Q: The target is an ESAT-6-like protein from Faecalibacterium prausnitzii, with this sequence: MAKIKVNVDTLRDNANQVTQQIQALESLNSRLDQLLNQIEGSWTGNASEQYLATMRQHKQKTQAMVKVLETFRDYMQRAAARFEGVDHDGATRIRNS

The starting design is an 80-residue minibinder: EEKIKEILKQFINALKGLLDPNGSEEIMKKLIKLLSKLIKSEDDDDYIELIKEAFEVLKKLVKNRRKEVMETMEKPKKIQ

Co-folded model of the target and the binder:
């Protein structure tokens, strides 16, 4: 049994799980947008402006987190491809034990 | 190789831009430390374990982000 296959499977499984986290965050931001639209149309005053500011900050931070997760997923997928050695010119095929 | 290490450096830079002194700063610093170890790692088994540990920390950050957002979304129900 080759460690390369176990490492590749692990990286790709974790990359798939990262996609699930991204999707959850994007869905949450969509729900947040719906709520923002609701509030902007019906609720006014200092309390509502404070909530709107907080929600917009959450949206911004959540989008930044999505970007971090996308970068990590890209890293994991590139690492998996290198362990696999599927590229004939691949630089990682020699590292295996 | 050098491409993988560059992606990790971009990741670390993105995380540094997200640091919030009032938020999940300790968790973010732990993640940055793990990613720095990944850049220096040459052992395939150590490499995989560091990636798994980094992902566990990331999942905690995502969970905390989701919790904070959901709590904010519940506030309008209390007012409305």
């Amino acid at each position: 049994m080759a460690k390369i296959k176990v490492n590749v499977d692990t990286l790709r499984d974790n990359a798939n799980q990262v996609t699930q986290q991204i999707q959850a965050l994007e869905s949450l931001n969509s729900r947040l947008d719906q709520l923002l639209n609701q509030i902007e149309g019906s609720w006014t005053g200092n309390a509502s402006e404070q909530y709107l500011a907080t929600m917009r900050q959450h949206k911004q931070k959540t989008q930044a987190m999505v970007k971090v997760l996308e970068t990590f997923r890209d890293y994991m997928q590139r690492a998996a491809a290198r362990f696999e050695g599927v590229d004939h010119d691949g630089a990682t095929r020699i590292r295996n034990s | 190789e050098e491409k993988i290490k560059e992606i990790l450096k971009q990741f670390i830079n993105a995380l540094k831009g997200l640091l919030d002194p009032n938020g999940s700063e300790e968790i973010m610093k732990k993640l940055i430390k793990l990613l720095s170890k990944l850049i220096k790692s040459e052992d395939d088994d150590d490499y995989i374990e560091l990636i798994k540990e980094a992902f566990e920390v990331l999942k905690k950050l995502v969970k905390n982000r989701r919790k904070e957002v959901m709590e904010t979304m519940e506030k309008p129900k209390k007012i409305q």

How does it sit on the target?

A: It lays its first and third helices against the target's helices. On the first, I4, I7, L8, F11, L15 and L18 cover the target from A64 to R82. On the third, Y47, I51, F55, L58 and V62 meet a largely hydrophobic surface that includes the target's M65, L69, F72 and Y75, while V69 and M73 reach its L32. Binder D20 and D45 form salt bridges with target K61 and K3, respectively.

All structures and binding changes here are computed, not measured, and reflect how a predictive model rates each variant's interface.

Q: With that as the working design, what does the first trial, R66A/K75E/P76G, do?

A: It is predicted to be neutral. Binder R66 lies against target A24, L25 and L28, whereas alanine only grazes L28. Position 75 stays marginal, and the backbone of the new G76 hydrogen-bonds to target Y51. Losses and gains may offset each other, and the mutations are not kept.

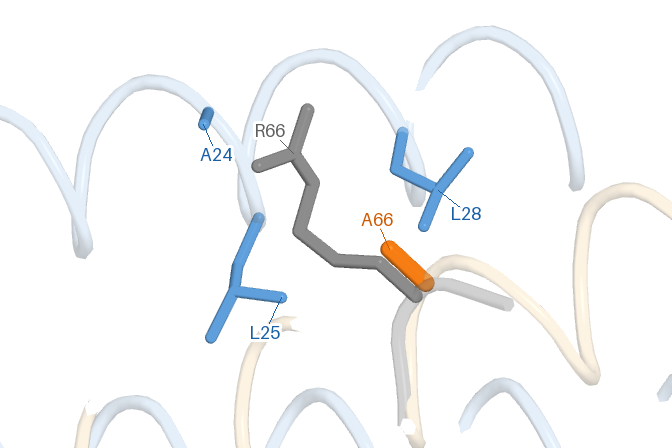
R66A beside target A24, L25 and L28, with the old side chain gray, the new one orange and target residues blue. In every panel, a dashed line is a polar contact in that particular model; only those that persist from model to model count as bonds in the text.

Q: What about F11Y/V62Y/M73E?

A: The modelled interaction gets much weaker. The variant cannot be placed reliably, so its contacts are unknown. All three original side chains rest on mostly nonpolar patches, with V62 among target Q21, L25, M65 and L69. Added bulk or polarity could be the trouble, but no single mutation can be blamed.

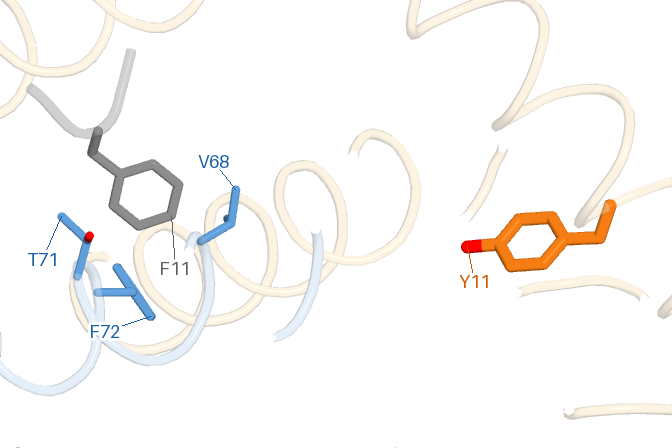
F11Y, laid onto the earlier design's pose, with target V68, T71 and F72.

Q: How does E2Q/D45E/I48L fare?

A: Predicted binding is about the same. Binder position 2 has no lasting contact either way. E45 still touches target K3 but lacks the salt bridge, and L48 keeps target N7 and F83 while losing L11. These conservative swaps seem to be tolerated.

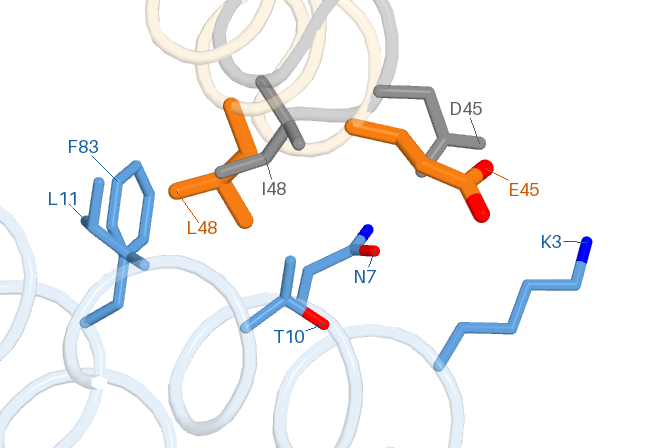
I48L and D45E with target K3, N7, T10, L11 and F83.

Q: And I7K on its own?

A: This mutation is predicted to be neutral. The isoleucine leans on target Y75 and R78, while the lysine finds no stable partner, which suggests that this packing is dispensable.

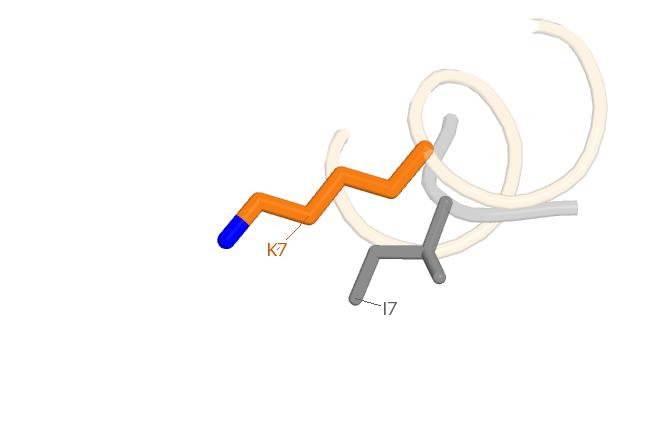
I7K, with the old binder laid onto the new pose and no target residue close enough to draw.

Q: What comes of E1Q/L38A/E68R?

A: The modelled interaction holds steady. Binder position 1 still skims target R82, and A38 gives up a faint contact with target Y75. R68 settles more fully against target H58, while binder I51 loses target L11. The starting sequence remains the working design.

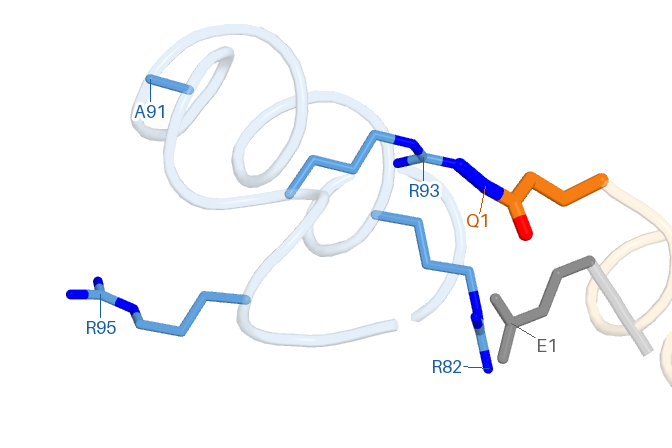
E1Q with target R82, A91, R93 and R95.

Q: What happens with Y47K/R65A/E68Q?

A: Predicted binding hardly changes. Binder Y47 and R65 lose their packing and their hydrogen bonds to target Y75 and H58, K47 sits near the like-charged target R82, and Q68 makes no lasting contact. Removing R65 may relieve repulsion from target K61, but the contacts do not really explain why so much loss is tolerated.

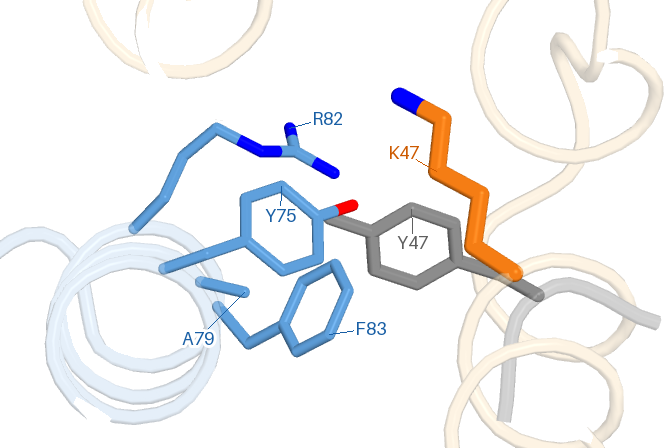
Y47K with target Y75, A79, R82 and F83.

Q: And the trial of E42L/D45Y/L61F?

A: It is predicted to diminish binding. L42 gains contacts with target Y75, R78 and A79, and F61 presses on target M65. However, Y45 forfeits the salt bridge to target K3, binder I4 and L8 lose target Y75, and binder F11 loses target T71. The new packing may come at the first helix's expense.

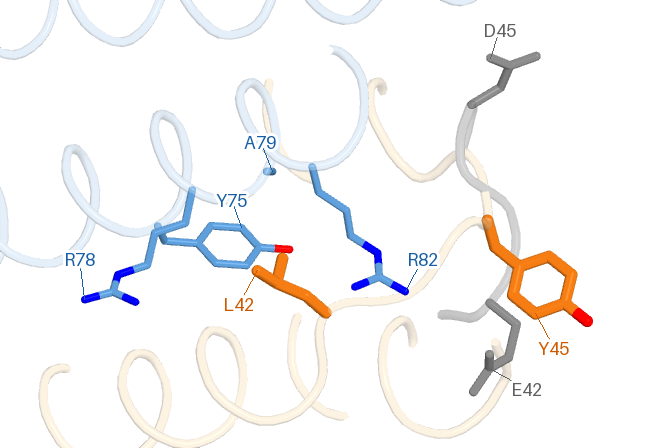
E42L and D45Y, with the old binder laid onto the new pose, beside target Y75, R78, A79 and R82.

Q: What does I4E/F55Y/R65F do?

A: The modelled interaction gets stronger, and this becomes the working design. E4 retains contact with target Y75, adds R78 and A79, and forms a salt bridge with R82. Y55 preserves the ring's packing on target N14, Q17, V18 and F72 and adds a hydrogen bond to Q17. F65 gives up a hydrogen bond to target H58, but removes a positive charge beside K61 and reaches the nonpolar L25 and M65. Each change suits its surroundings, though their contributions cannot be separated.

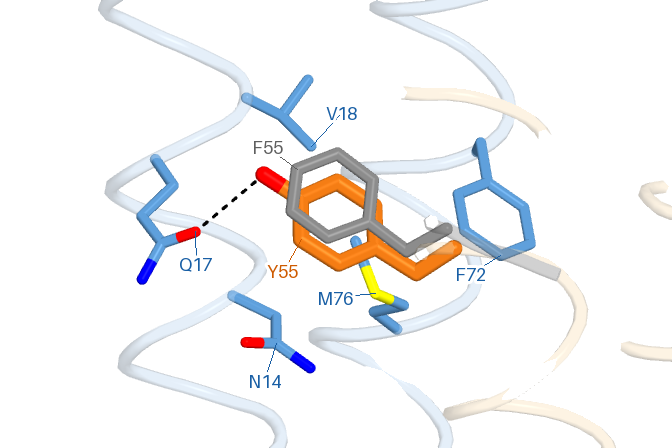
F55Y with target N14, Q17, V18, F72 and M76.

Q: From there, how does I7L/Y47E/F65Y compare?

A: It is predicted to be neutral and is not carried forward. Y65 keeps the ring's contacts and adds hydrogen bonds to target T62 and the backbone of H58. Meanwhile, L7 and E47 both disengage from the area around target Y75, so gains at one end may balance losses at the other.

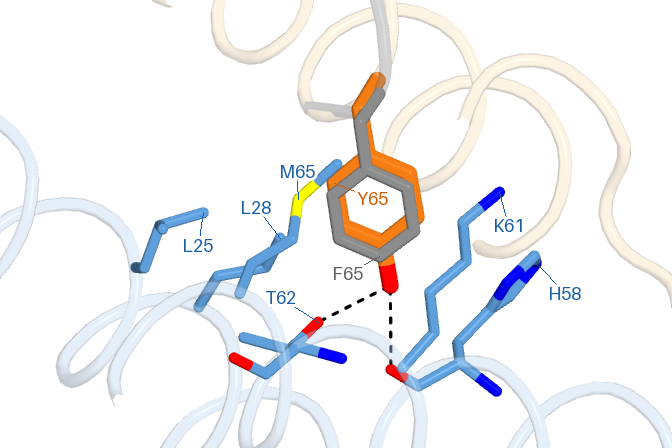
F65Y with target L25, L28, H58, K61, T62 and M65.

Q: What about K3I in the binder?

A: The modelled interaction is essentially unchanged. Isoleucine rests on target R78 as the lysine does, without the like charge. That repulsion apparently costs little, perhaps because both charged side chains are flexible.

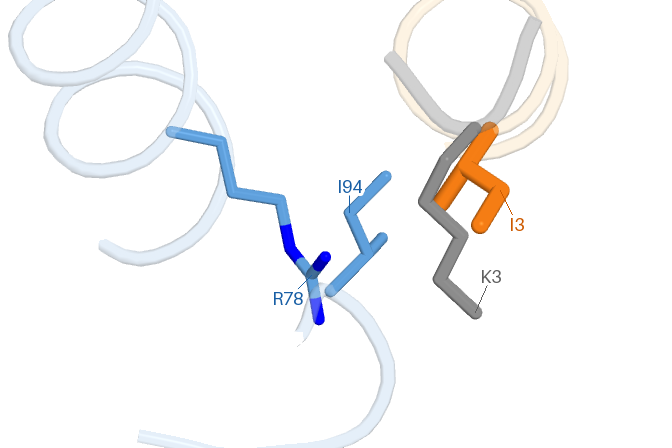
Binder K3I with target R78 and I94.

Q: How does L38F/V69L/P76W turn out?

A: The combination is predicted to be deleterious. W76 extends that position's contacts from target Y51 to L35, I39 and W43, L69 keeps the valine's partners, and F38 only brushes target F72. Elsewhere, packing is lost between binder E4 and target R82, and between binder F65 and target M65. The larger side chains may disturb the overall fit.

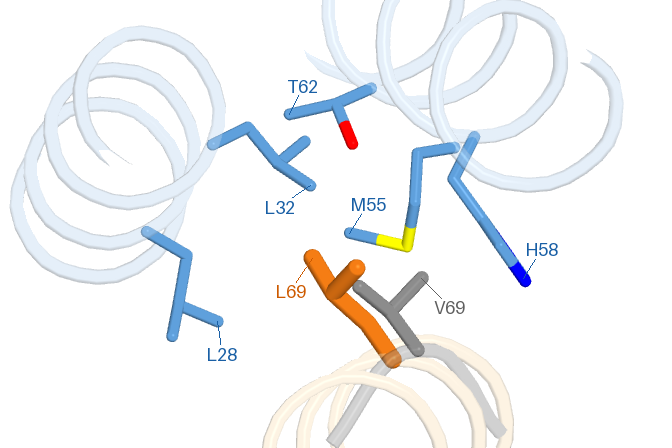
V69L with target L28, L32, M55, H58 and T62.

Q: And Y47F alone?

A: Predicted binding stays level. Without its hydroxyl, the ring loses the hydrogen bond to target Y75, but still lies against Y75 and F83 and picks up A79. That bond appears unnecessary here, and the working design stays as it is.

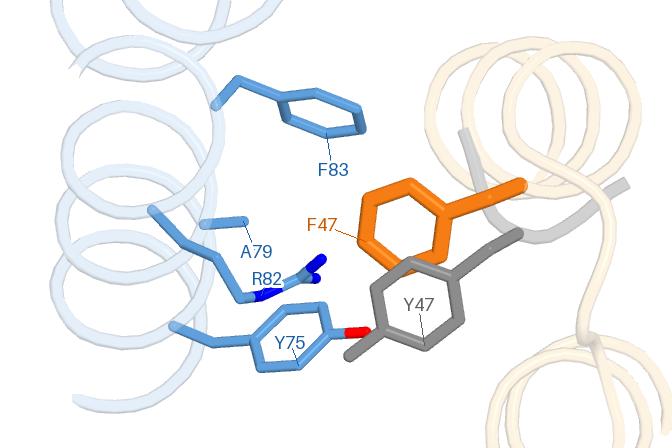
Y47F with target Y75, A79, R82 and F83.

Q: What is the effect of V69N?

A: The modelled interaction gets weaker. Valine nestles against target L28, L32 and H58, whereas asparagine hydrogen-bonds to H58 and T62 and loses L32. The new bonds probably fail to repay the lost hydrophobic packing and the cost of taking an amide out of water.

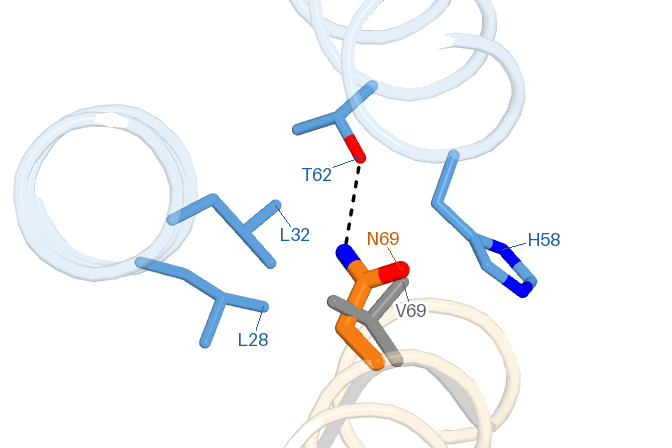
V69N with target L28, L32, H58 and T62.

Q: What is the effect of F11V?

A: It is predicted to boost binding greatly, and it joins the working design. Valine keeps target T71 and F72 but no longer reaches V68. On the binder's second helix, L35 now meets target F72 and L38 meets target Y75. A plausible reading is that the bulky ring holds the surfaces apart, and a smaller hydrophobic side chain lets them close up.

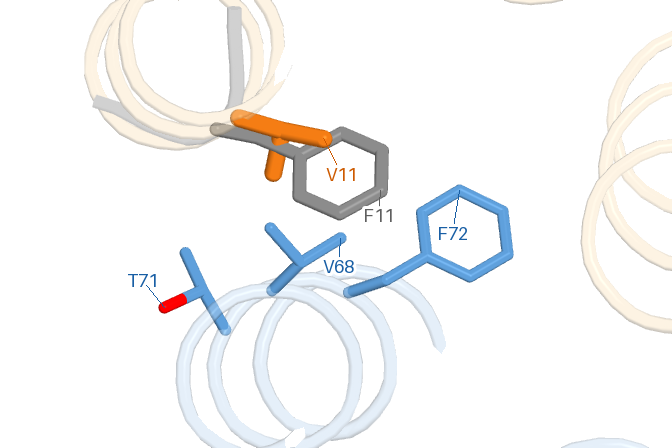
F11V with target V68, T71 and F72.

Q: How does K3I/Y47E/I48K do on that design?

A: It is predicted to be strongly deleterious. The binder shifts, I3 and E4 lose their packing on target R78, and E47 loses the tyrosine's hydrogen bond to target Y75. K48 stays beside target N7 and F83, placing a charge where isoleucine sat. Since K3I and Y47E both appear in earlier neutral trials, I48K is a natural suspect, but it is not isolated and the surrounding sequence differs.

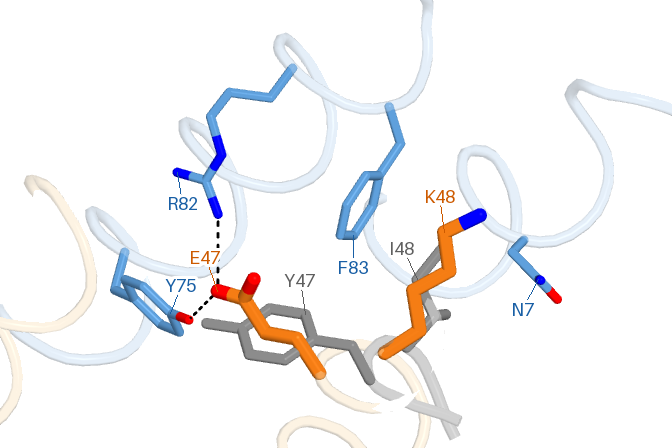
I48K and Y47E with target N7, Y75, R82 and F83.

Q: What happens with L58K?

A: Predicted binding diminishes sharply. Lysine still lies along target L69 and F72 and adds a hydrogen bond to Q21, while binder Y55 loses target F72. Burying a charge in this hydrophobic patch likely costs far more than a hydrogen bond returns.

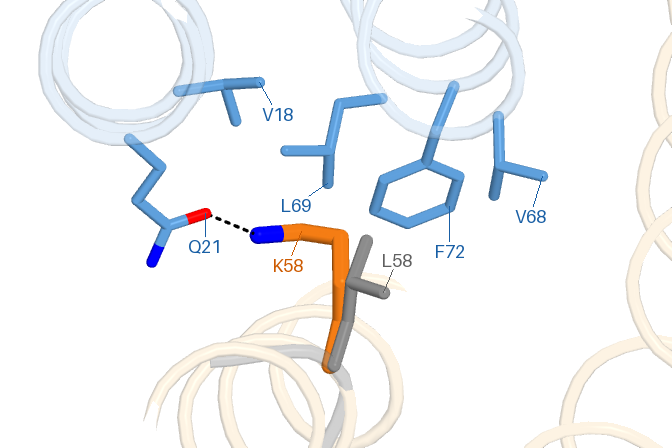
L58K with target V18, Q21, V68, L69 and F72.

Q: And E1S?

A: It is predicted to be neutral. The glutamate rests against target R82 and serine only grazes it, suggesting that this contact at the binder's tip matters little.

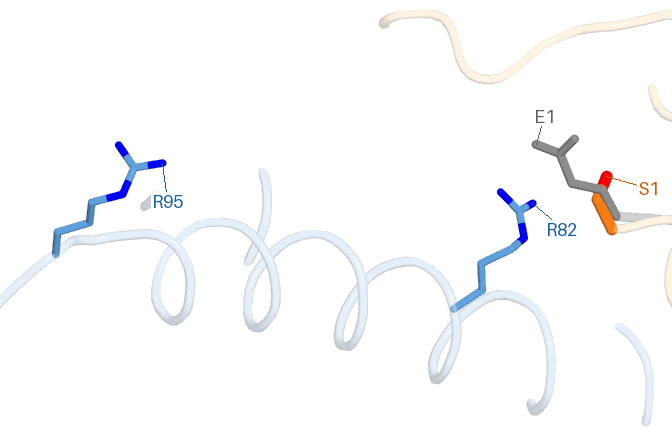
E1S with target R82 and R95.

Q: Which design comes out best overall?

A: The working design carrying I4E/F11V/F55Y/R65F. Its modelled interaction is much stronger than the starting design's, and its interface is predicted with confidence. Its sequence is: EEKEKEILKQVINALKGLLDPNGSEEIMKKLIKLLSKLIKSEDDDDYIELIKEAYEVLKKLVKNFRKEVMETMEKPKKIQ

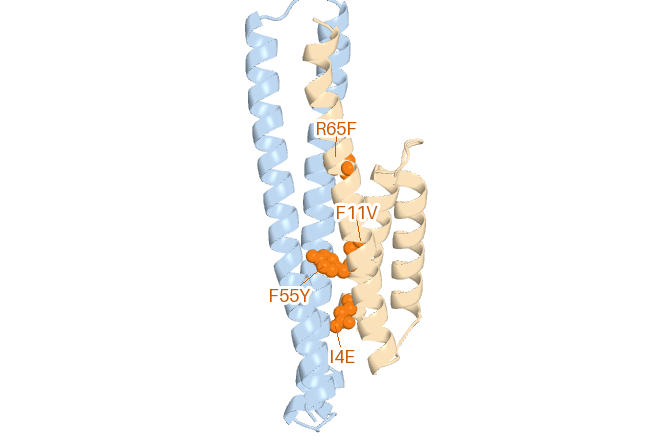
The whole final complex, with the target pale blue, the binder pale orange and side chains that differ from the start as orange spheres.

Q: What does this target want from a binder?

A: The predictions favor a close hydrophobic fit along the target's M65, L69, F72 and Y75, continuing over its L25, L28 and L32. The clearest evidence is for a small nonpolar side chain at binder position 11, leucine over lysine at 58, and valine over asparagine at 69. Binder I48, I51, V62 and M73 also supply packing, though their individual worth is not established.

As a group, the predictions also favor an acidic residue at binder position 4 near target R82, tyrosine at 55 near target Q17, and an uncharged aromatic ring at 65 near target K61 and M65. Binder positions 1, 3, 7 and 47 look more forgiving, although mutations at 3 and 47 also figure in one strongly deleterious combination.

They argue against putting charged or polar groups into the hydrophobic patches, even when a hydrogen bond results, and against adding bulk merely to touch more of the target. What they favor is a side chain sized so that its neighbours can pack as well.